# Shaping a nanobody against PTPN20

The target is human tyrosine-protein phosphatase non-receptor type 20 (PTPN20): IMQEFMALELKNLPGEFNSGNQPSNREKNRYRDILPYDSTRVPLGKSKDYINASYIRIVNCGEEYFYIATQGPLLSTIDDFWQMVLENNSNVIAMITREIEGGIIKCYHYWPISLKKPLELKHFRVFLENYQILQYFIIRMFQVVEKSTGTSHSVKQLQFTKWPDHGTPASADSFIKYIRYARKSHLTGPMVVHCSAGIGRTGVFLCVDVVFCAIVKNCSFNIMDIVAQMREQRSGMVQTKEQYHFCYDIVLEV

The starting binder is a nanobody, numbered sequentially along its chain: EVQLVESGGGVVQPGGSLRLSCAASGFTVSSYELYWYRQAAGIERELIASITEGGSTNYADSVKGRFTISRDNSENTMYLQMNSLRAEDTGLYYCVKGYRSYYDETYHLDYWGQGTLVTVSS

Structure prediction before any mutation:
Amino acid sequence: IMQEFMALELKNLPGEFNSGNQPSNREKNRYRDILPYDSTRVPLGKSKDYINASYIRIVNCGEEYFYIATQGPLLSTIDDFWQMVLENNSNVIAMITREIEGGIIKCYHYWPISLKKPLELKHFRVFLENYQILQYFIIRMFQVVEKSTGTSHSVKQLQFTKWPDHGTPASADSFIKYIRYARKSHLTGPMVVHCSAGIGRTGVFLCVDVVFCAIVKNCSFNIMDIVAQMREQRSGMVQTKEQYHFCYDIVLEV
Amino acid sequence: EVQLVESGGGVVQPGGSLRLSCAASGFTVSSYELYWYRQAAGIERELIASITEGGSTNYADSVKGRFTISRDNSENTMYLQMNSLRAEDTGLYYCVKGYRSYYDETYHLDYWGQGTLVTVSS
Repeated sequence: IMQEFMALELKNLPGEFNSGNQPSNREKNRYRDILPYDSTRVPLGKSKDYINASYIRIVNCGEEYFYIATQGPLLSTIDDFWQMVLENNSNVIAMITREIEGGIIKCYHYWPISLKKPLELKHFRVFLENYQILQYFIIRMFQVVEKSTGTSHSVKQLQFTKWPDHGTPASADSFIKYIRYARKSHLTGPMVVHCSAGIGRTGVFLCVDVVFCAIVKNCSFNIMDIVAQMREQRSGMVQTKEQYHFCYDIVLEV
Repeated sequence: EVQLVESGGGVVQPGGSLRLSCAASGFTVSSYELYWYRQAAGIERELIASITEGGSTNYADSVKGRFTISRDNSENTMYLQMNSLRAEDTGLYYCVKGYRSYYDETYHLDYWGQGTLVTVSS
């Protein structure tokens, strides 16, 4: 396991970060050193405007699993985040962070606070229709209305609330249930997955989801290969050796 | 095109008060950690106050209880209220925008204003 992780860390990957490094885009990044590759970044609208987000396509046993890995939205990028979700027809958002951890904002509160008041955006109105608070995660059902057409889009947000400030969860069981529920909830478009930076916990989620799908289809899988594929499309996916080890730990419990 | 423009400095008697302003452009003040630094003659710049994205504040011991950092998101402006001023508060006050590095978990000082001079003298 450790030798695999070190091999992934040493691999030189071609790719450029020109869009994320433009001065006009500086404020759109939560972390200056976590950027999407130019080749796989998610464009916004016809002008291909910038958001810190990457398309991730993982191939295993001839099946393709499609995700958007992104940072936790900033106050200044909330409109962009919802635009991305809708333009890609995504119906699931997996949020693997609390808003504040250790006194630091990890993700801005980008959804409507209550059932009574929608979130008003430039081109959209987001309604919270329902929510359910479970022991390990919160389910939120949104209706997103495009103002110009009146068209409505249903989006389910699944917020995992039990990832510790440091390290990885002590029990894999709660995270397994979360991932399975997210996959079961998926209907359209890429699954949008984020934590704070969109590489660590997000990478673990994507890896384990692909493995679970492989097990269901009675297909082989290789965790190192899955992580290698992700890292070609967003730099640093599965950030630490502890997170990499946790991917194996989760799979062994299944 | 990030810019930080300080104002509100001047000459004040000991025990007096001043309010410094830092007008920001090119970024949203609520999305970044912001700082006030000061530099007295012949001394390195010192951090005197900070405010996080979430609004948490921190102060140097030398100013705690006398200075208050704040911001107005609607005006995209940061403030430093300075009360009970002392001669040793004399210096050039800088508004600073930071950024957060993910990998080394440290704050890096990104952009600095030109500074506004505060002189405390009788």

Every structure and outcome here is a computer prediction, and none has been measured.

## CDR1 and CDR2

What happens when the binder takes S31E in CDR1 and E53H in CDR2? Predicted affinity falls. One loop gains a negative charge and the other loses one, but neither this variant nor the starting design can be placed reliably on the target, so contacts offer no explanation. We keep the starting design.

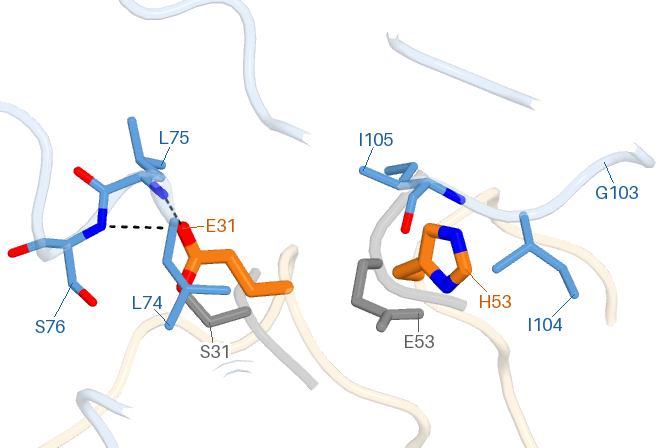
Binder substitutions S31E and E53H, with old side chains in gray, new ones in orange, and target L74 to S76 and G103 to I105 in blue. Dashes in these pictures mark polar contacts in a single prediction; some don't hold up in repeat predictions, and the text doesn't count them.

Suppose S31E comes instead with E53S and, in CDR3, T106R? Predicted binding is about level with the start. There is now a definite arrangement to inspect, however. Binder E31 lies against target L74 and L75 and hydrogen-bonds to the L75 backbone. Binder S53 only grazes target G103 to I105, and binder R106 finds no lasting partner. The starting design remains the best design so far.

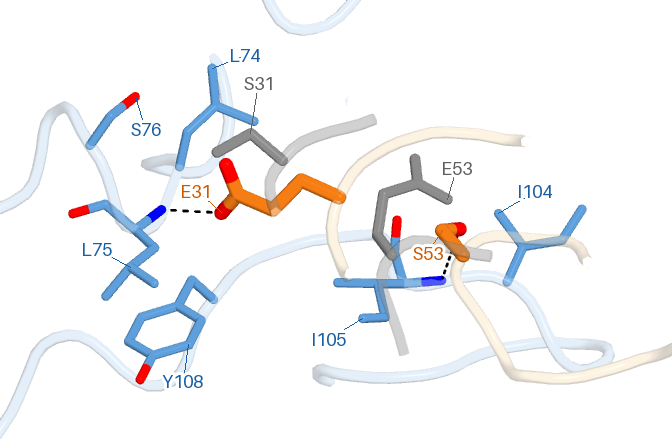
Binder S31E and E53S with target L74 to S76, I104, I105 and Y108.

How do S31E and E53S fare on their own? This variant is a poorer predicted binder than the start, and its position on the target is just as uncertain. It differs from the previous variant only by lacking T106R, so that arginine seems to help in this setting, though no direct contact shows why. The pair is not kept.

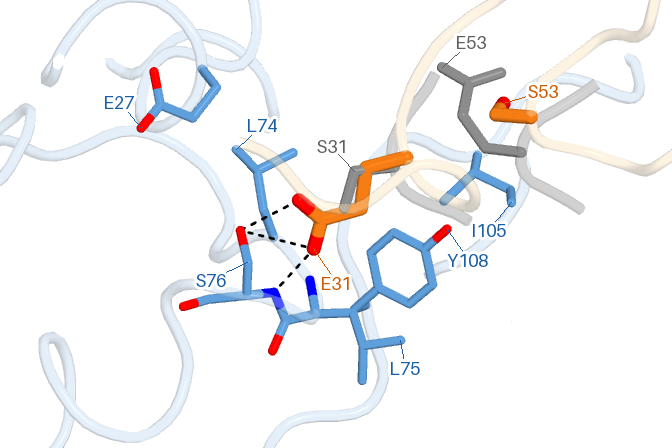
Binder S31E and E53S with target E27, L74 to S76, I105 and Y108.

What if S30R, in CDR1, joins S31E, E53S and T106R? The combination is predicted to boost binding, and it becomes the best design so far. Where the start had no settled placement, binder E31 now rests against target L74 and L75 and hydrogen-bonds to the backbone of L75 and S76 and to the S76 side chain. A carboxylate suits such a loop because it can accept hydrogen bonds from both backbone amides and a hydroxyl. Only S30R separates this variant from the second, so it accounts for the difference. Yet binder R30 merely brushes target Y108, which suggests an indirect effect.

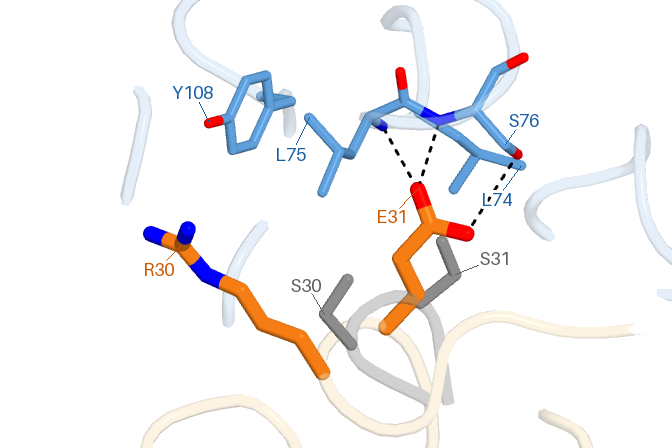
Binder S31E and S30R with target L74, L75, S76 and Y108.

## CDR3 and its neighboring loops

From this new base, what comes of E31S together with Y99W, R100D and D110Q in CDR3? Predicted affinity falls steeply, and the variant is dropped. Beforehand, binder E31 held the target's L74 to S76 loop, and the three CDR3 residues converged on target R32: binder Y99 lay against it, R100 made a backbone-to-backbone hydrogen bond with it, and D110 formed a salt bridge. Binder R100 also leaned on target Y31. Afterward, the binder has no dependable placement at all. Removing two well-paired carboxylates, enlarging a ring and reversing a charge could each do harm, and we cannot divide the blame.

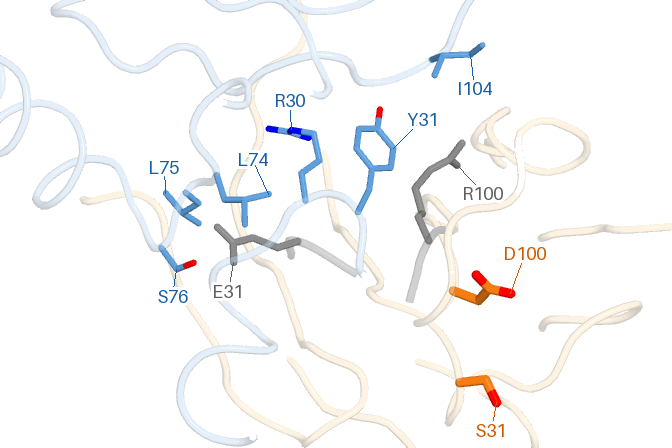
Binder R100D and E31S with target R30, Y31, L74 to S76 and I104.

Where does R30L lead when combined with G98D and Y111H in CDR3? It gives a poorer predicted binder, which is set aside. Binder position 30 trades its light touch on target Y108 for packing against I105. Binder H111 loses the tyrosine's faint contact with target R26 and E27, and binder D98, like the glycine, has no regular partner. CDR2 gains contacts along target G103 to I105, but binder E31 loses its packing against target L75, and the salt bridge from binder D110 to target R32 disappears. Those losses may outweigh the gains.

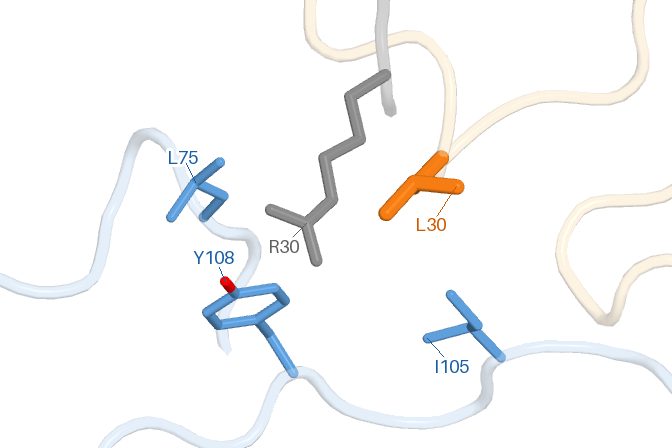
Binder R30L with target L75, I105 and Y108.

And R30S with Y111H and, in CDR2, T52Y? These substitutions are predicted to diminish binding, and none is kept. Binder S30 skims target I105 where the arginine skimmed Y108, and binder H111 again lacks the faint contact with target R26 and E27. Binder Y52 engages the target no more than threonine did. Such small shifts explain little, although the result agrees with the earlier advantage of arginine over serine at position 30.

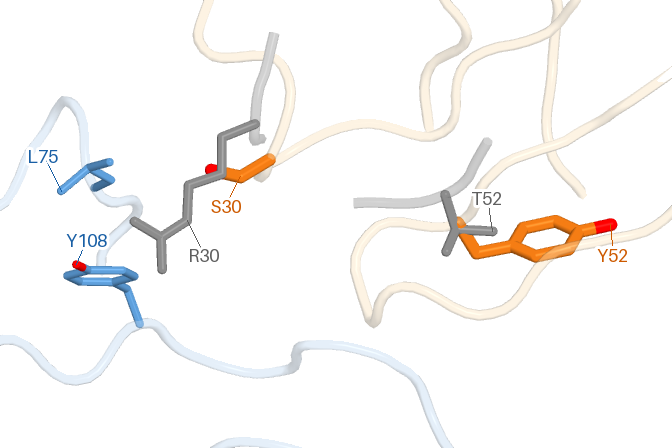
Binder R30S and T52Y with target L75 and Y108.

What should we expect from changing all three loops, with R30L, S53E, G54S, Y107W and Y111H? Predicted affinity rises sharply, and all five substitutions pass into the best design so far. Binder S53 had hardly reached target I105 and binder G54 had no stable contact, whereas E53 and S54 both sit against that isoleucine. Glutamate's methylene groups and serine's small side chain plausibly give it more surface to meet.

Binder L30 hydrogen-bonds through its backbone to target Y108, which R30 only brushed. Binder W107 stays unengaged, like the tyrosine before it, and H111 gives up a marginal contact. Target E27 gains packing from binder K97 and loses a hydrogen bond from binder Y32. CDR2 is a tempting explanation, but no substitution is isolated. R30L and Y111H are evidently tolerable here, which casts some suspicion on G98D in the earlier variant.

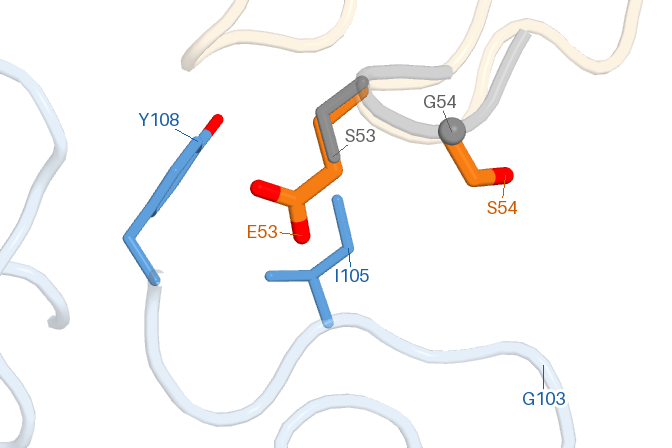
Binder S53E and G54S with target G103, I105 and Y108.

How does the design respond to E53D in CDR2 and H108E in CDR3? It becomes a slightly poorer predicted binder, so neither is retained. Binder D53 meets target I105 as the glutamate did. Binder E108 forms a salt bridge with target R32, where histidine had no lasting contact, but binder D110 loses its own bridge to that arginine. The two carboxylates may be competing for one partner. New contacts from binder Y99 to target R26 and N29 do not turn the exchange into a gain.

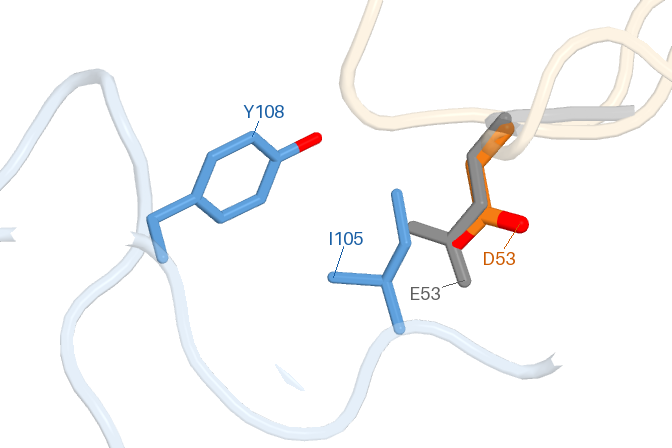
Binder E53D with target I105 and Y108.

What is the effect of two added methyl groups, through V29I in CDR1 and S101T in CDR3? Predicted affinity hardly moves, and the best design so far stands. Binder position 29 has no consistent target contact with either side chain. Binder S101 hydrogen-bonded to target D33, while T101 packs against it. Elsewhere, binder Y103 gains contact with target I199, but binder F27 and Y32 lose their packing against target E27, as does binder S54 against target I105. These changes may roughly cancel.

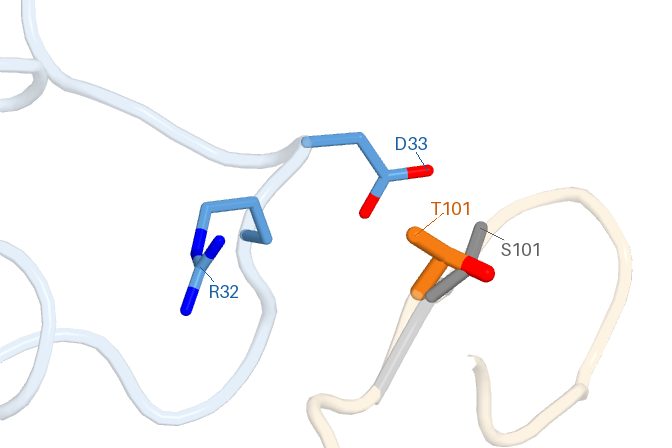
Binder S101T with target R32 and D33.

What if S101T is accompanied by T28I and E33H in CDR1? This set is predicted to boost binding slightly, and it is carried forward as the best design so far. Binder T28 had only glancing contact with target L75 and S76, whereas I28 nestles against both. Binder T101 again swaps a hydrogen bond to target D33 for packing, and binder position 33 has no steady partner before or after. A hydrophobic isoleucine beside a leucine is a plausible source of the gain, though it is not tested alone.

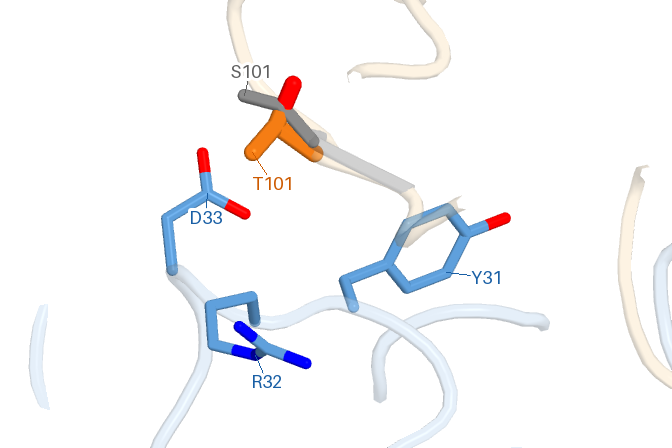
Binder S101T with target Y31, R32 and D33.

## Individual side chains across the three loops

What does L30R do by itself in CDR1? Predicted binding is essentially unchanged, so leucine stays. In the current design, binder L30 makes only light contact with target L75 and Y108. Arginine adds a hydrogen bond to target Y108, while binder E31 loses its packing against target S76. An extra hydrogen bond need not bring a net gain, perhaps because both partners could otherwise bond to water.

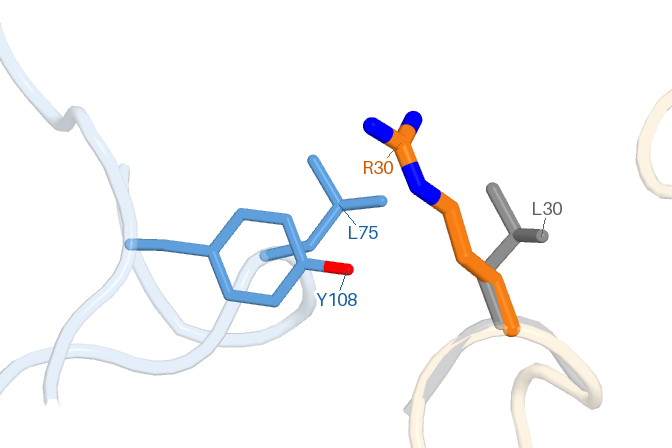
Binder L30R with target L75 and Y108.

How about replacing a CDR3 ring with a small amide, through Y103N? Predicted affinity holds about steady, and the tyrosine is retained. Binder Y103 lies against target I34 and I199 and hydrogen-bonds through its backbone to target D33. Asparagine gives up the packing, keeps the backbone bond and adds a side-chain hydrogen bond to target D33, which may compensate. Binder E31 again loses its packing against target S76.

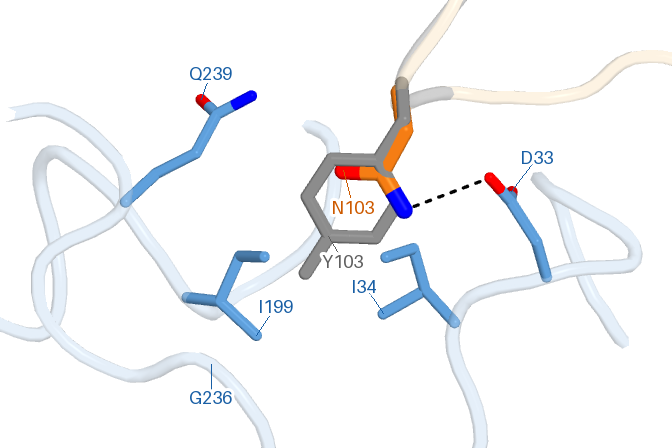
Binder Y103N with target D33, I34, I199, G236 and Q239.

What happens when E53D is made alone in CDR2? The variant is about as good a predicted binder as the best design so far, and it is not adopted. Either acid rests against target I105, so glutamate's extra methylene seems dispensable. Packing between binder E31 and target S76 is lost without evident cost. This result points to H108E as the likelier cause of the earlier slight decline, although the surrounding sequence has since changed.

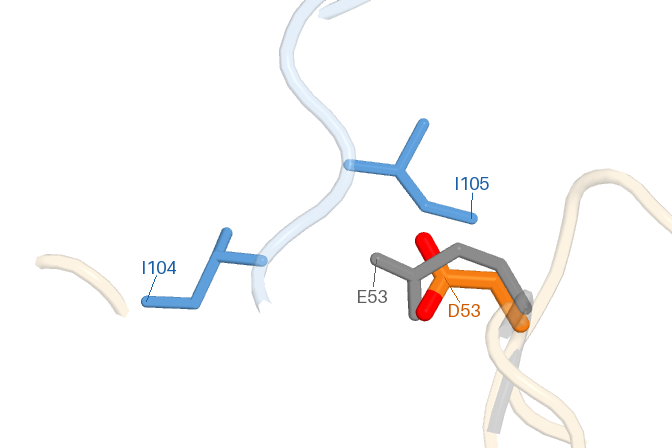
Binder E53D with target I104 and I105.

And what of exchanging one positive CDR3 side chain for another, with R106K? There is no appreciable change in predicted affinity, and arginine stays. Neither residue holds a contact with the target, and binder E31 once more loses its packing against target S76. Whatever arginine contributes at this position, lysine appears able to supply it too.

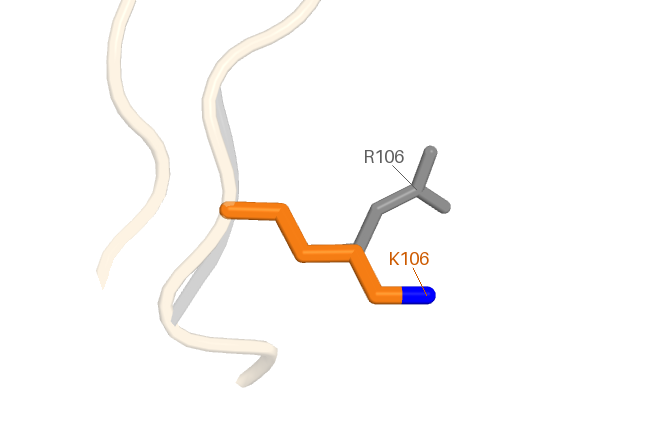
Binder R106K, with no target residue near enough to be drawn.

## The whole interface

The best design overall is the variant that introduced T28I, E33H and S101T: EVQLVESGGGVVQPGGSLRLSCAASGFIVLEYHLYWYRQAAGIERELIASITESGSTNYADSVKGRFTISRDNSENTMYLQMNSLRAEDTGLYYCVKGYRTYYDERWHLDHWGQGTLVTVSS

It is a far better predicted binder than the start, with a confidently modelled interface. It carries T28I, S30L, S31E, E33H, G54S, S101T, T106R, Y107W and Y111H, and position 53 has returned to its original glutamate.

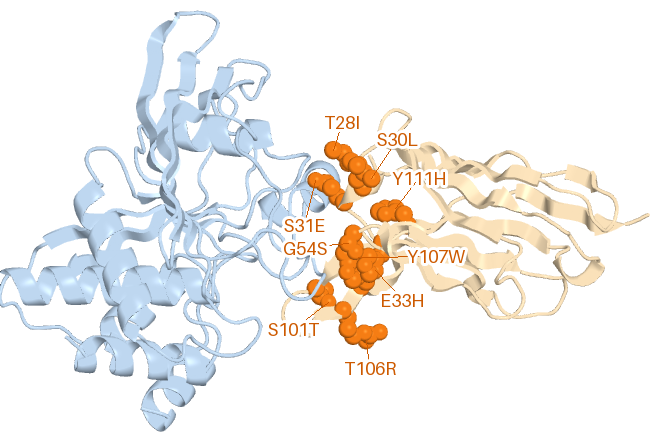
The final complex, with the target in pale blue, the binder in pale orange and side chains that differ from the start as orange spheres.

So what does this target want from a binder? In CDR1, the predictions favor designs with glutamate at position 31, hydrogen-bonded to the target's L75 and S76, and a hydrophobic residue at 28 beside it. Leucine and arginine serve about equally at binder position 30, where serine does less well than arginine. In CDR2, the favored designs meet target I105 with either acidic residue at 53 and serine at 54.

CDR3 carries much of the modelled interface. Binder Y99, the R100 backbone and the acidic D110 hold target R32, while serine or threonine at binder position 101 meets target D33. Binder Y102 sets its aromatic ring among target Y31, I34, A197, I199 and Q239. Target E27 forms a salt bridge with binder K97 and is flanked by binder V2, F27 and Y32. Those four binder residues and Y102 are never varied, so their value is inferred from contacts alone. Binder position 103 accepts tyrosine or asparagine, and 106 accepts arginine or lysine.

The predictions argue against stripping away binder E31 and the side chains around target R32 together. They also suggest caution with extra acids at binder positions 98 and 108, since both variants carrying one lose the salt bridge from binder D110 to target R32 and are poorer predicted binders, only slightly so in the case of 108.